Researcher: The target is a DUF3168 domain-containing protein, and the site is a mostly helical surface flanked by loop and strand residues. The binder is an antibody Fv.

Target sequence: MIGAELQKAIFSALTADPALCDGRVYDNPPDDAQRLAATGAAWPYLAIGDDQVVDDGNTCSDGWEAFADIHVWSRALPRSKIEAKTLIAAVVERLSLLSTVDGFDVLVAALETSRTFRDPDGITEHGVVTMRFLLDPA

Starting binder: VH: QVQLQESGPGLVKPSQTLSLTCSFSGFSFSASLTSVGWIRQPSGKGLEWLAHIYSDDLKAYNPSLKSRLTISKDTSKNQVSLKITSVTAADTAVYFCAHRVLLSIGLEYWGQGTLVTVSS VL: DIQMTQSTSSLSASVGDRVTITCRASQSIDDYLNWYQQKPGKAVKLLIYYADNLESGVPSRFSGSGSGTDYTLTISSLQQEDFATYFCQQALNLPYTFGQGTKLEIK

The two are predicted to dock like this:
Amino acid sequence: MIGAELQKAIFSALTADPALCDGRVYDNPPDDAQRLAATGAAWPYLAIGDDQVVDDGNTCSDGWEAFADIHVWSRALPRSKIEAKTLIAAVVERLSLLSTVDGFDVLVAALETSRTFRDPDGITEHGVVTMRFLLDPA
Amino acid sequence: QVQLQESGPGLVKPSQTLSLTCSFSGFSFSASLTSVGWIRQPSGKGLEWLAHIYSDDLKAYNPSLKSRLTISKDTSKNQVSLKITSVTAADTAVYFCAHRVLLSIGLEYWGQGTLVTVSS
Amino acid sequence: DIQMTQSTSSLSASVGDRVTITCRASQSIDDYLNWYQQKPGKAVKLLIYYADNLESGVPSRFSGSGSGTDYTLTISSLQQEDFATYFCQQALNLPYTFGQGTKLEIK
């Protein structure tokens, strides 16, 4: 299933040595206490959102267009905005270099949109990166 | 104190490979997400990013030049190297190496640059 | 590629003037915009990162502003040592690209 293979590739890219956020990269984030207990810190962390996969419908082959959201969560007062933006840039760079998804060739890996905003609690910075991928069967 | 210094051949003939070395001090390449990059500037023109290499050996290249570029590091010597194959007169430029500090994502520390001329 | 345009290639001003240098991106770069100063015979110096954050050791007369596609570097009171070429750079998306530069000439 292309969505599952893409998520695995994204996870591998974001946790490659050295891992972003000391490996605090999740598809289903545990709560703060669980992250703290497991890694020694609850913040920052990344969450891989559900992807959206569309048949590319190109003229010569079966292909897929996929969009994946990566969420960045930071509480590095007073520098939470800078930390969140730094992590966004790191996510964009790593995922733009993604070249292999099991069973597929990656034709395009590119930034679609990026946003950073402060949560209503006034202390948490939240970033959302949407990456676009074009994939052909290997 | 962070310092970087470029060295290169000065003159290279067309179709040959240009080899550049960046020697640095004042930071550890073993630190997470530390990177060194190469930027060039043709005479009287703007700056062009060429490549970055990270402490984990992840490499990023300018797509327009990717097929001709190879970046590598030697952490025991505190050096980063760049090779550009099949050079032409368009590759004549001052070549800079620079250190990208993760928190700023800017190129905080630059070398003085080294001029490379591609001429028959 | 994200194209960075500095519409003014050369700018003349006197010591004490307020100077503004502009930079436009071909698409939104969400404040991933750096400013650099280049002087002949000296290493390039980072002035501003993330559009409006002053790098350590840079005089407070320098400031950055803007959002989306449009960014500015301001020197509030121009000094003799500020004669240089200024470059913007986007750092959101590969390849990282620079503006063509604005040469600031004093007088």
């Amino acid at each position: 299933m292309i969505g599952a293979e893409l998520q695995k590739a994204i996870f591998s890219a974001l946790t490659a040595d050295p891992a972003l956020c000391d490996g605090r990269v999740y598809d289903n984030p545990p709560d703060d206490a669980q992250r703290l207990a497991a890694t020694g810190a609850a913040w920052p962390y990344l969450a891989i959102g559900d992807d959206q996969v569309v048949d590319d419908g190109n003229t010569c082959s079966d292909g897929w267009e996929a969009f994946a959201d990566i969420h960045v969560w930071s509480r590095a007062l007073p520098r939470s905005k800078i930390e969140a933006k730094t992590l966004i840039a790191a996510v964009v760079e790593r995922l733009s270099l993604l070249s292999t998804v099991d069973g597929f060739d990656v034709l395009v890996a590119a930034l679609e949109t990026s946003r950073t905003f402060r949560d209503p609690d006034g202390i948490t910075e939240h970033g959302v990166v949407t990456m676009r991928f074009l994939l052909d069967p290997a | 104190q962070v310092q970087l210094q470029e060295s290169g051949p000065g003159l290279v003939k067309p179709s040959q490979t240009l080899s550049l070395t960046c020697s640095f001090s004042g930071f550890s390449f073993s630190a997470s997400l530390t990177s060194v990059g190469w930027i060039r500037q043709p005479s009287g023109k703007g700056l062009e990013w060429l490549a970055h290499i990270y402490s984990d050996d992840l490499k990023a290249y300018n797509p327009s030049l990717k097929s001709r570029l190879t970046i590598s590091k030697d952490t025991s010597k505190n050096q980063v190297s760049l090779k550009i194959t099949s050079v032409t007169a368009a590759d004549t430029a001052v070549y800079f190496c620079a250190h990208r500090v993760l928190l700023s994502i800017g190129l905080e520390y630059w070398g003085q640059g080294t001029l490379v001329t591609v001429s028959s | 590629d994200i194209q960075m345009t500095q519409s003014t290639s050369s700018l003349s001003a006197s010591v004490g003037d307020r100077v503004t240098i502009t930079c436009r991106a071909s698409q939104s770069i969400d404040d991933y915009l750096n400013w650099y100063q280049q002087k002949p015979g000296k290493a390039v110096k980072l002035l501003i990162y993330y559009a409006d954050n002053l790098e350590s050791g840079v005089p407070s007369r320098f400031s950055g502003s803007g959002s989306g596609t449009d960014y500015t570097l301001t020197i509030s009171s121009l000094q003799q040592e500020d004669f240089a070429t200024y470059f913007c750079q986007q750092a959101l998306n590969l390849p990282y690209t620079f503006g063509q530069g604005t040469k600031l000439e004093i007088k």

How should I read the comparisons?

Modeller: All structures and binding outcomes here are computed predictions, with nothing measured experimentally. Binder residues carry HC or LC for the heavy or light chain, and unprefixed residues are the target's. Numbering is sequential along each chain. Each step edits the parent sequence, meaning the best design so far.

Researcher: The first step is HC D56Y in CDR-H2, where the aspartate rests against target Asp17. What happens?

Modeller: It is expected to reduce affinity sharply, so the parent sequence stays. The variant cannot be placed reliably on the target, leaving no contacts to interpret. A bulky ring may fit poorly beside this target loop.

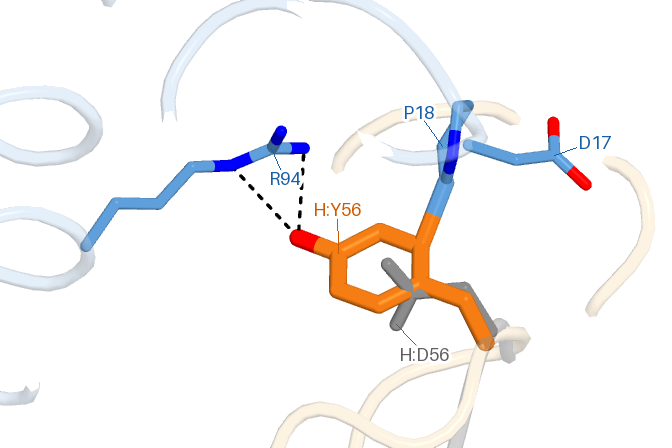
HC D56Y is shown near target Asp17, Pro18 and Arg94, with the old side chain gray, the new one orange and target residues blue. The close-ups each come from a single predicted structure, whose polar contacts are dashed; some don't hold up in repeat predictions, and the text doesn't count them.

Researcher: What about HC D56Y together with HC L33V? That CDR-H1 leucine lies against Pro18 and Leu20.

Modeller: A large reduction in affinity is again expected, and neither edit is kept. The binding arrangement remains uncertain. Since HC D56Y does this alone, we learn only that the valine does not rescue it.

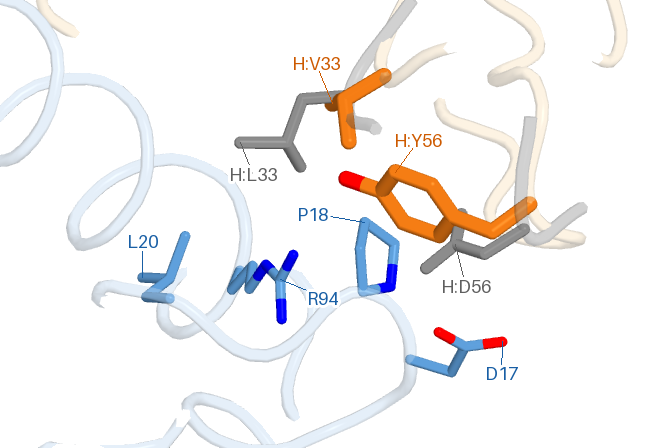
HC D56Y and HC L33V appear with target Asp17, Pro18, Leu20 and Arg94.

Researcher: LC D31E lengthens a CDR-L1 aspartate that only grazes Lys81 and Lys85. Does that matter?

Modeller: Predicted affinity is essentially unchanged, so the aspartate stays. The glutamate reaches Lys81 and forms a salt bridge, but the cost of shedding water and ordering two flexible side chains may cancel the attraction.

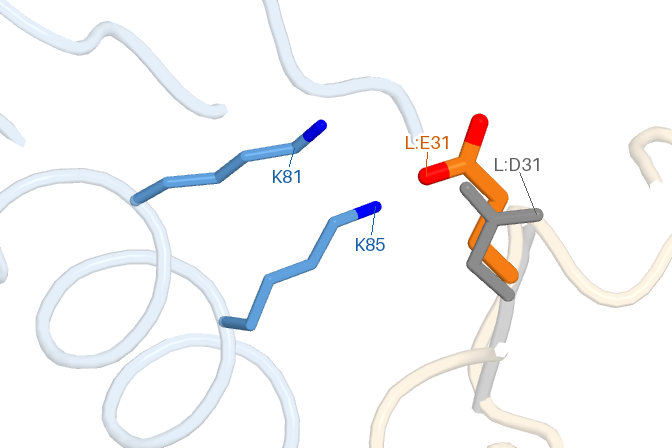
LC D31E is drawn beside target Lys81 and Lys85.

Researcher: HC S104P replaces a CDR-H3 serine with no consistent target contact. How does it fare?

Modeller: It is expected to enhance affinity and joins the parent sequence. The proline sits against Thr86 and Ala89 on the helix. Its compact nonpolar ring plausibly suits their methyl groups, and it may also stiffen the binder loop.

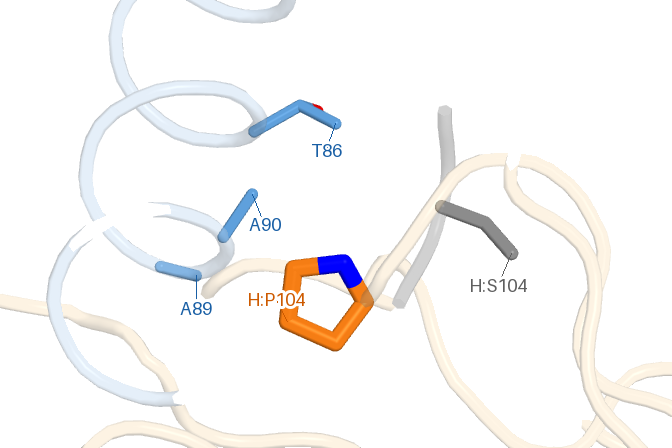
HC S104P is shown with target Thr86, Ala89 and Ala90, the old binder overlaid on the new pose.

Researcher: Next come HC Y54L and HC D56E in CDR-H2. The tyrosine leans on Glu93 and hydrogen-bonds to it, while the aspartate now touches Asp17 and Pro18.

Modeller: Together they are expected to enhance affinity, and both are carried forward. HC Leu54 only brushes Glu93, and HC Glu56 has no lasting contact. Nearby, HC Ser55 gains a hydrogen bond to the Asp17 backbone and HC Leu58 meets Arg94, although HC Leu33 loosens from Pro18. The benefit may come from the loop settling differently, but neither edit can be credited separately.

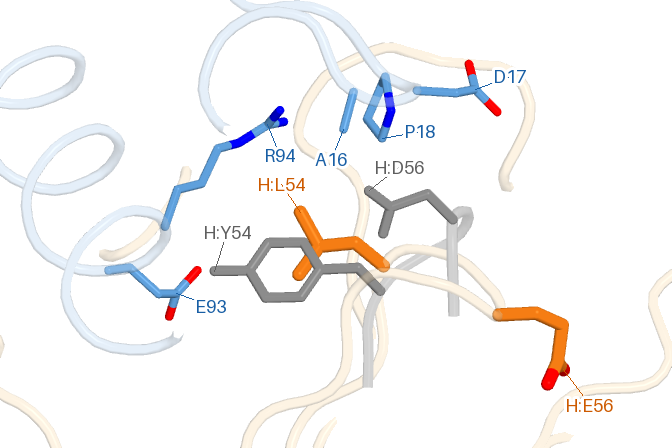
HC Y54L and HC D56E appear with target Asp17, Pro18, Glu93 and Arg94.

Researcher: And HC L103A with LC Y96R? The CDR-H3 leucine contacts Ala90, and the CDR-L3 tyrosine hydrogen-bonds to Glu93.

Modeller: This pair is expected to reduce affinity and is set aside. HC Ala103 makes a backbone hydrogen bond to Thr86, and LC Arg96 forms a salt bridge with Glu93. Lost nonpolar surface could outweigh those bonds, or the new arginine could compete with HC Arg100, which already pairs with Glu93.

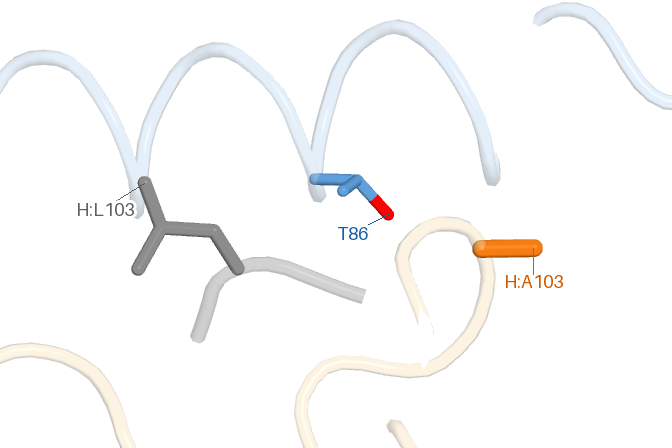
HC L103A is drawn beside target Thr86, with the old binder superimposed on the new pose.

Researcher: HC Leu33 now only skims Pro18, Leu20 and Thr86. What does HC L33T do?

Modeller: Affinity is expected to stay about level, and the parent sequence is retained. The threonine makes no persistent contact, suggesting that the leucine's light touches contribute little here.

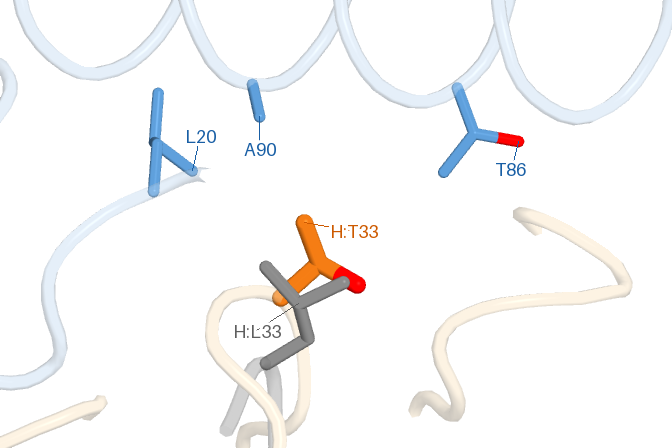
HC L33T is shown with target Leu20, Thr86 and Ala90.

Researcher: Consider HC S32L with LC Y50H. The CDR-H1 serine grazes Pro18 and Ala19. The CDR-L2 tyrosine lies across Ile82, Lys85 and Thr86, hydrogen-bonding to both the backbone and side chain of Thr86.

Modeller: The prediction is greatly reduced affinity, so both edits are dropped. HC Leu32 gains contact with Pro18 and LC Leu94 with Glu93, but LC His50 keeps only Lys85. The shorter histidine probably cannot reach where the tyrosine hydroxyl does. That is the likelier cause, though the step does not separate the edits.

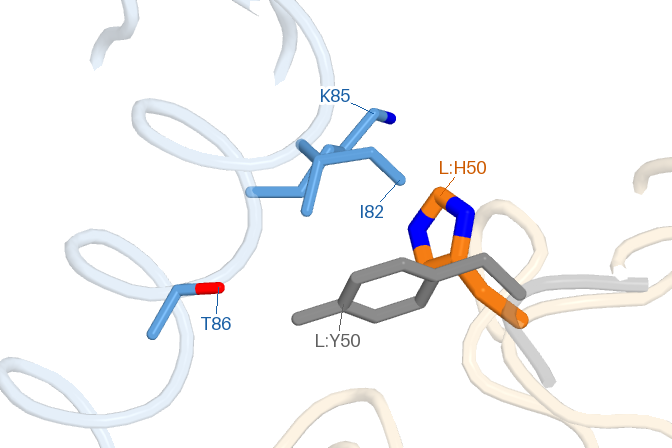
LC Y50H appears beside target Ile82, Lys85 and Thr86.

Researcher: What of HC L102Y with LC N93I? The CDR-H3 leucine makes faint contact with Thr86, as does the CDR-L3 asparagine with Val92 and Leu111.

Modeller: The combination is expected to enhance affinity and becomes the parent sequence. HC Tyr102 settles against Thr86, while LC Ile93 has no regular partner. HC Leu33 regains Pro18, and HC Leu103 adds contact with Glu83. Closer seating along the helix may explain the gain, but which edit produces it is unresolved.

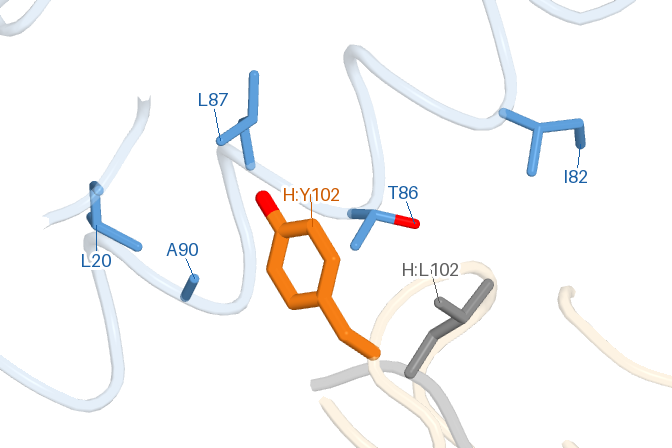
HC L102Y is shown among target Leu20, Ile82, Thr86, Leu87 and Ala90.

Researcher: Another step pairs HC L33W with LC L92R in CDR-L3. These leucines rest on Pro18 and Leu111, respectively. What is the result?

Modeller: Reduced affinity is expected, so both leucines stay. LC Arg92 still touches Leu111 and adds a hydrogen bond to Ser114, but LC Asp30 loses its own bond to that serine. HC Trp33 finds no stable contact, HC Leu103 leaves Glu83, and HC Ile105 leaves Thr86. One or both larger side chains may disturb how CDR-H3 meets the helix.

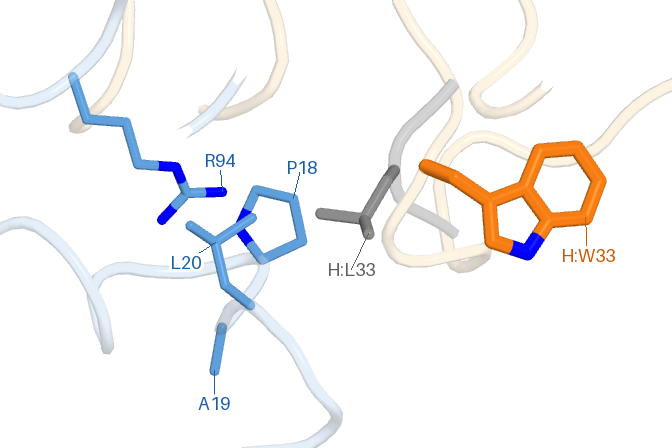
HC L33W is drawn with target Pro18, Ala19, Leu20 and Arg94.

Researcher: HC Y102G removes the ring lying against Thr86. How does that compare?

Modeller: Little change in affinity is predicted, and the parent sequence keeps its tyrosine. The glycine hardly reaches Thr86, and HC Leu33 loses Pro18. Both contacts therefore seem dispensable, which cautions against crediting the ring for the earlier paired gain.

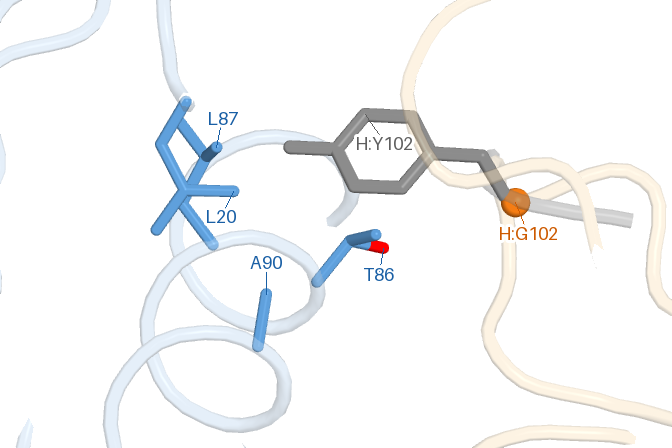
HC Y102G appears with target Leu20, Thr86, Leu87 and Ala90.

Researcher: In CDR-L1, LC Tyr32 hydrogen-bonds to the Lys85 backbone and presses against Lys85 and Ala89. What follows from LC Y32K?

Modeller: That edit is expected to reduce affinity severely and is not adopted. No dependable bound arrangement emerges, so the explanation is tentative. Lysine lacks the flat ring and hydroxyl that suit this patch of helix, and its charge may repel Lys85.

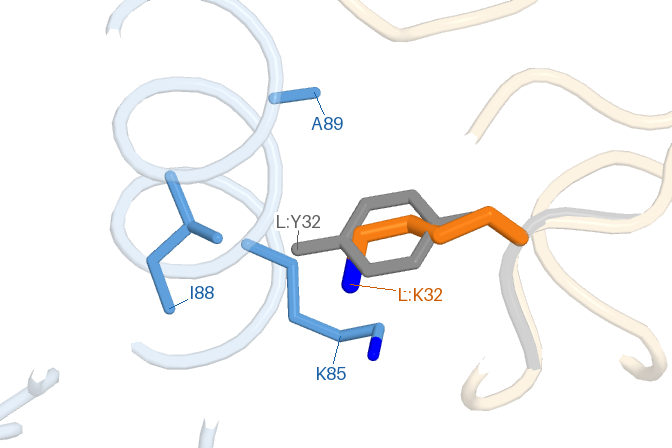
LC Y32K is shown with target Lys85, Ile88 and Ala89, the variant overlaid on the earlier design's pose.

Researcher: How about HC R100H with HC Y102V in CDR-H3? The arginine forms a salt bridge with Glu93, and the tyrosine contacts Thr86.

Modeller: They are expected to reduce affinity, leaving the parent sequence as it is. HC His100 holds no target residue, and HC Val102 only grazes Thr86. HC Leu103 loses Ile82 and Glu83, though HC Pro104 picks up Ala89. Since glycine is tolerated at HC position 102, the lost salt bridge is the stronger suspect, histidine being shorter and mostly uncharged. An effect of the branched valine on the loop remains possible.

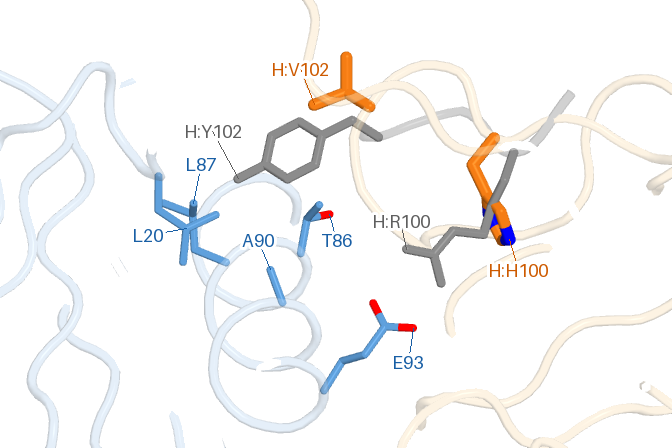
HC R100H and HC Y102V appear with target Leu20, Thr86, Leu87, Ala90 and Glu93.

Researcher: Take HC L58E with LC Y49W. The CDR-H2 leucine lies against Arg94, while the framework tyrosine hydrogen-bonds to Arg79 and touches Ile82.

Modeller: Expected affinity is much reduced, and neither edit is retained. Neither new side chain keeps a consistent contact, and the binder shifts, separating HC Ala60 from Leu97 and HC Ile105 from Thr86. Glutamate forms no salt bridge with Arg94 despite the opposite charge, and tryptophan lacks the tyrosine hydroxyl. Either edit could drive the shift.

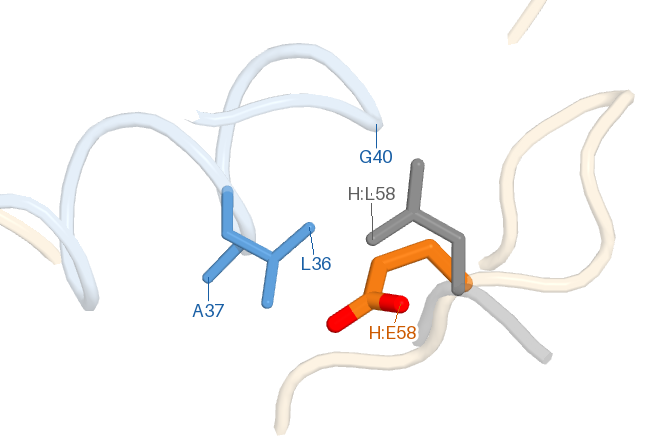
HC L58E is drawn with target Leu36, Ala37 and Gly40, the old binder superimposed on the new pose.

Researcher: Which design comes out best overall?

Modeller: The one carrying HC Y54L, HC D56E, HC L102Y, HC S104P and LC N93I. These edits together are expected to enhance affinity greatly over the start, and the interface is predicted with confidence.

Its sequence is: VH: QVQLQESGPGLVKPSQTLSLTCSFSGFSFSASLTSVGWIRQPSGKGLEWLAHILSEDLKAYNPSLKSRLTISKDTSKNQVSLKITSVTAADTAVYFCAHRVYLPIGLEYWGQGTLVTVSS VL: DIQMTQSTSSLSASVGDRVTITCRASQSIDDYLNWYQQKPGKAVKLLIYYADNLESGVPSRFSGSGSGTDYTLTISSLQQEDFATYFCQQALILPYTFGQGTKLEIK

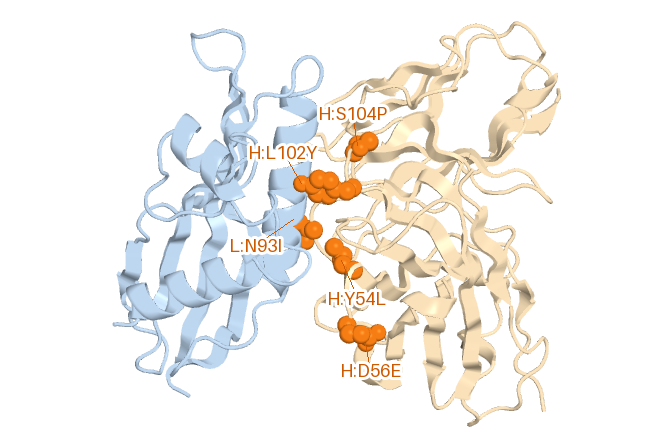
The whole complex shows the target in pale blue and the binder in pale orange, with side chains that differ from the start as orange spheres.

Researcher: What does this target want from a binder?

Modeller: The predictions favor tyrosines along the stretch from Arg79 to Ala89, where LC Tyr32, LC Tyr49 and LC Tyr50 each combine ring contact with hydrogen bonding. The evidence is clearest for LC Tyr32, the only one of them edited alone. At Glu93, they favor one positive partner, HC Arg100, supported by hydrogen bonds from HC His52 and LC Tyr96.

Around that core, they favor nonpolar side chains: HC Leu103 and HC Ile105 near Thr86, HC Leu58 on Arg94, HC Ala60 and LC Leu94 on Leu97, and LC Leu92 on Leu111. HC Pro104 is preferred to serine, and HC Leu54 with HC Glu56 is favored as a pair. HC positions 33 and 102 tolerate smaller residues.

The predictions argue most directly against tyrosine at HC position 56 and lysine at LC position 32. Paired edits also caution against swapping interface leucines or tyrosines for charged residues, and an added salt bridge does not by itself mean higher predicted affinity.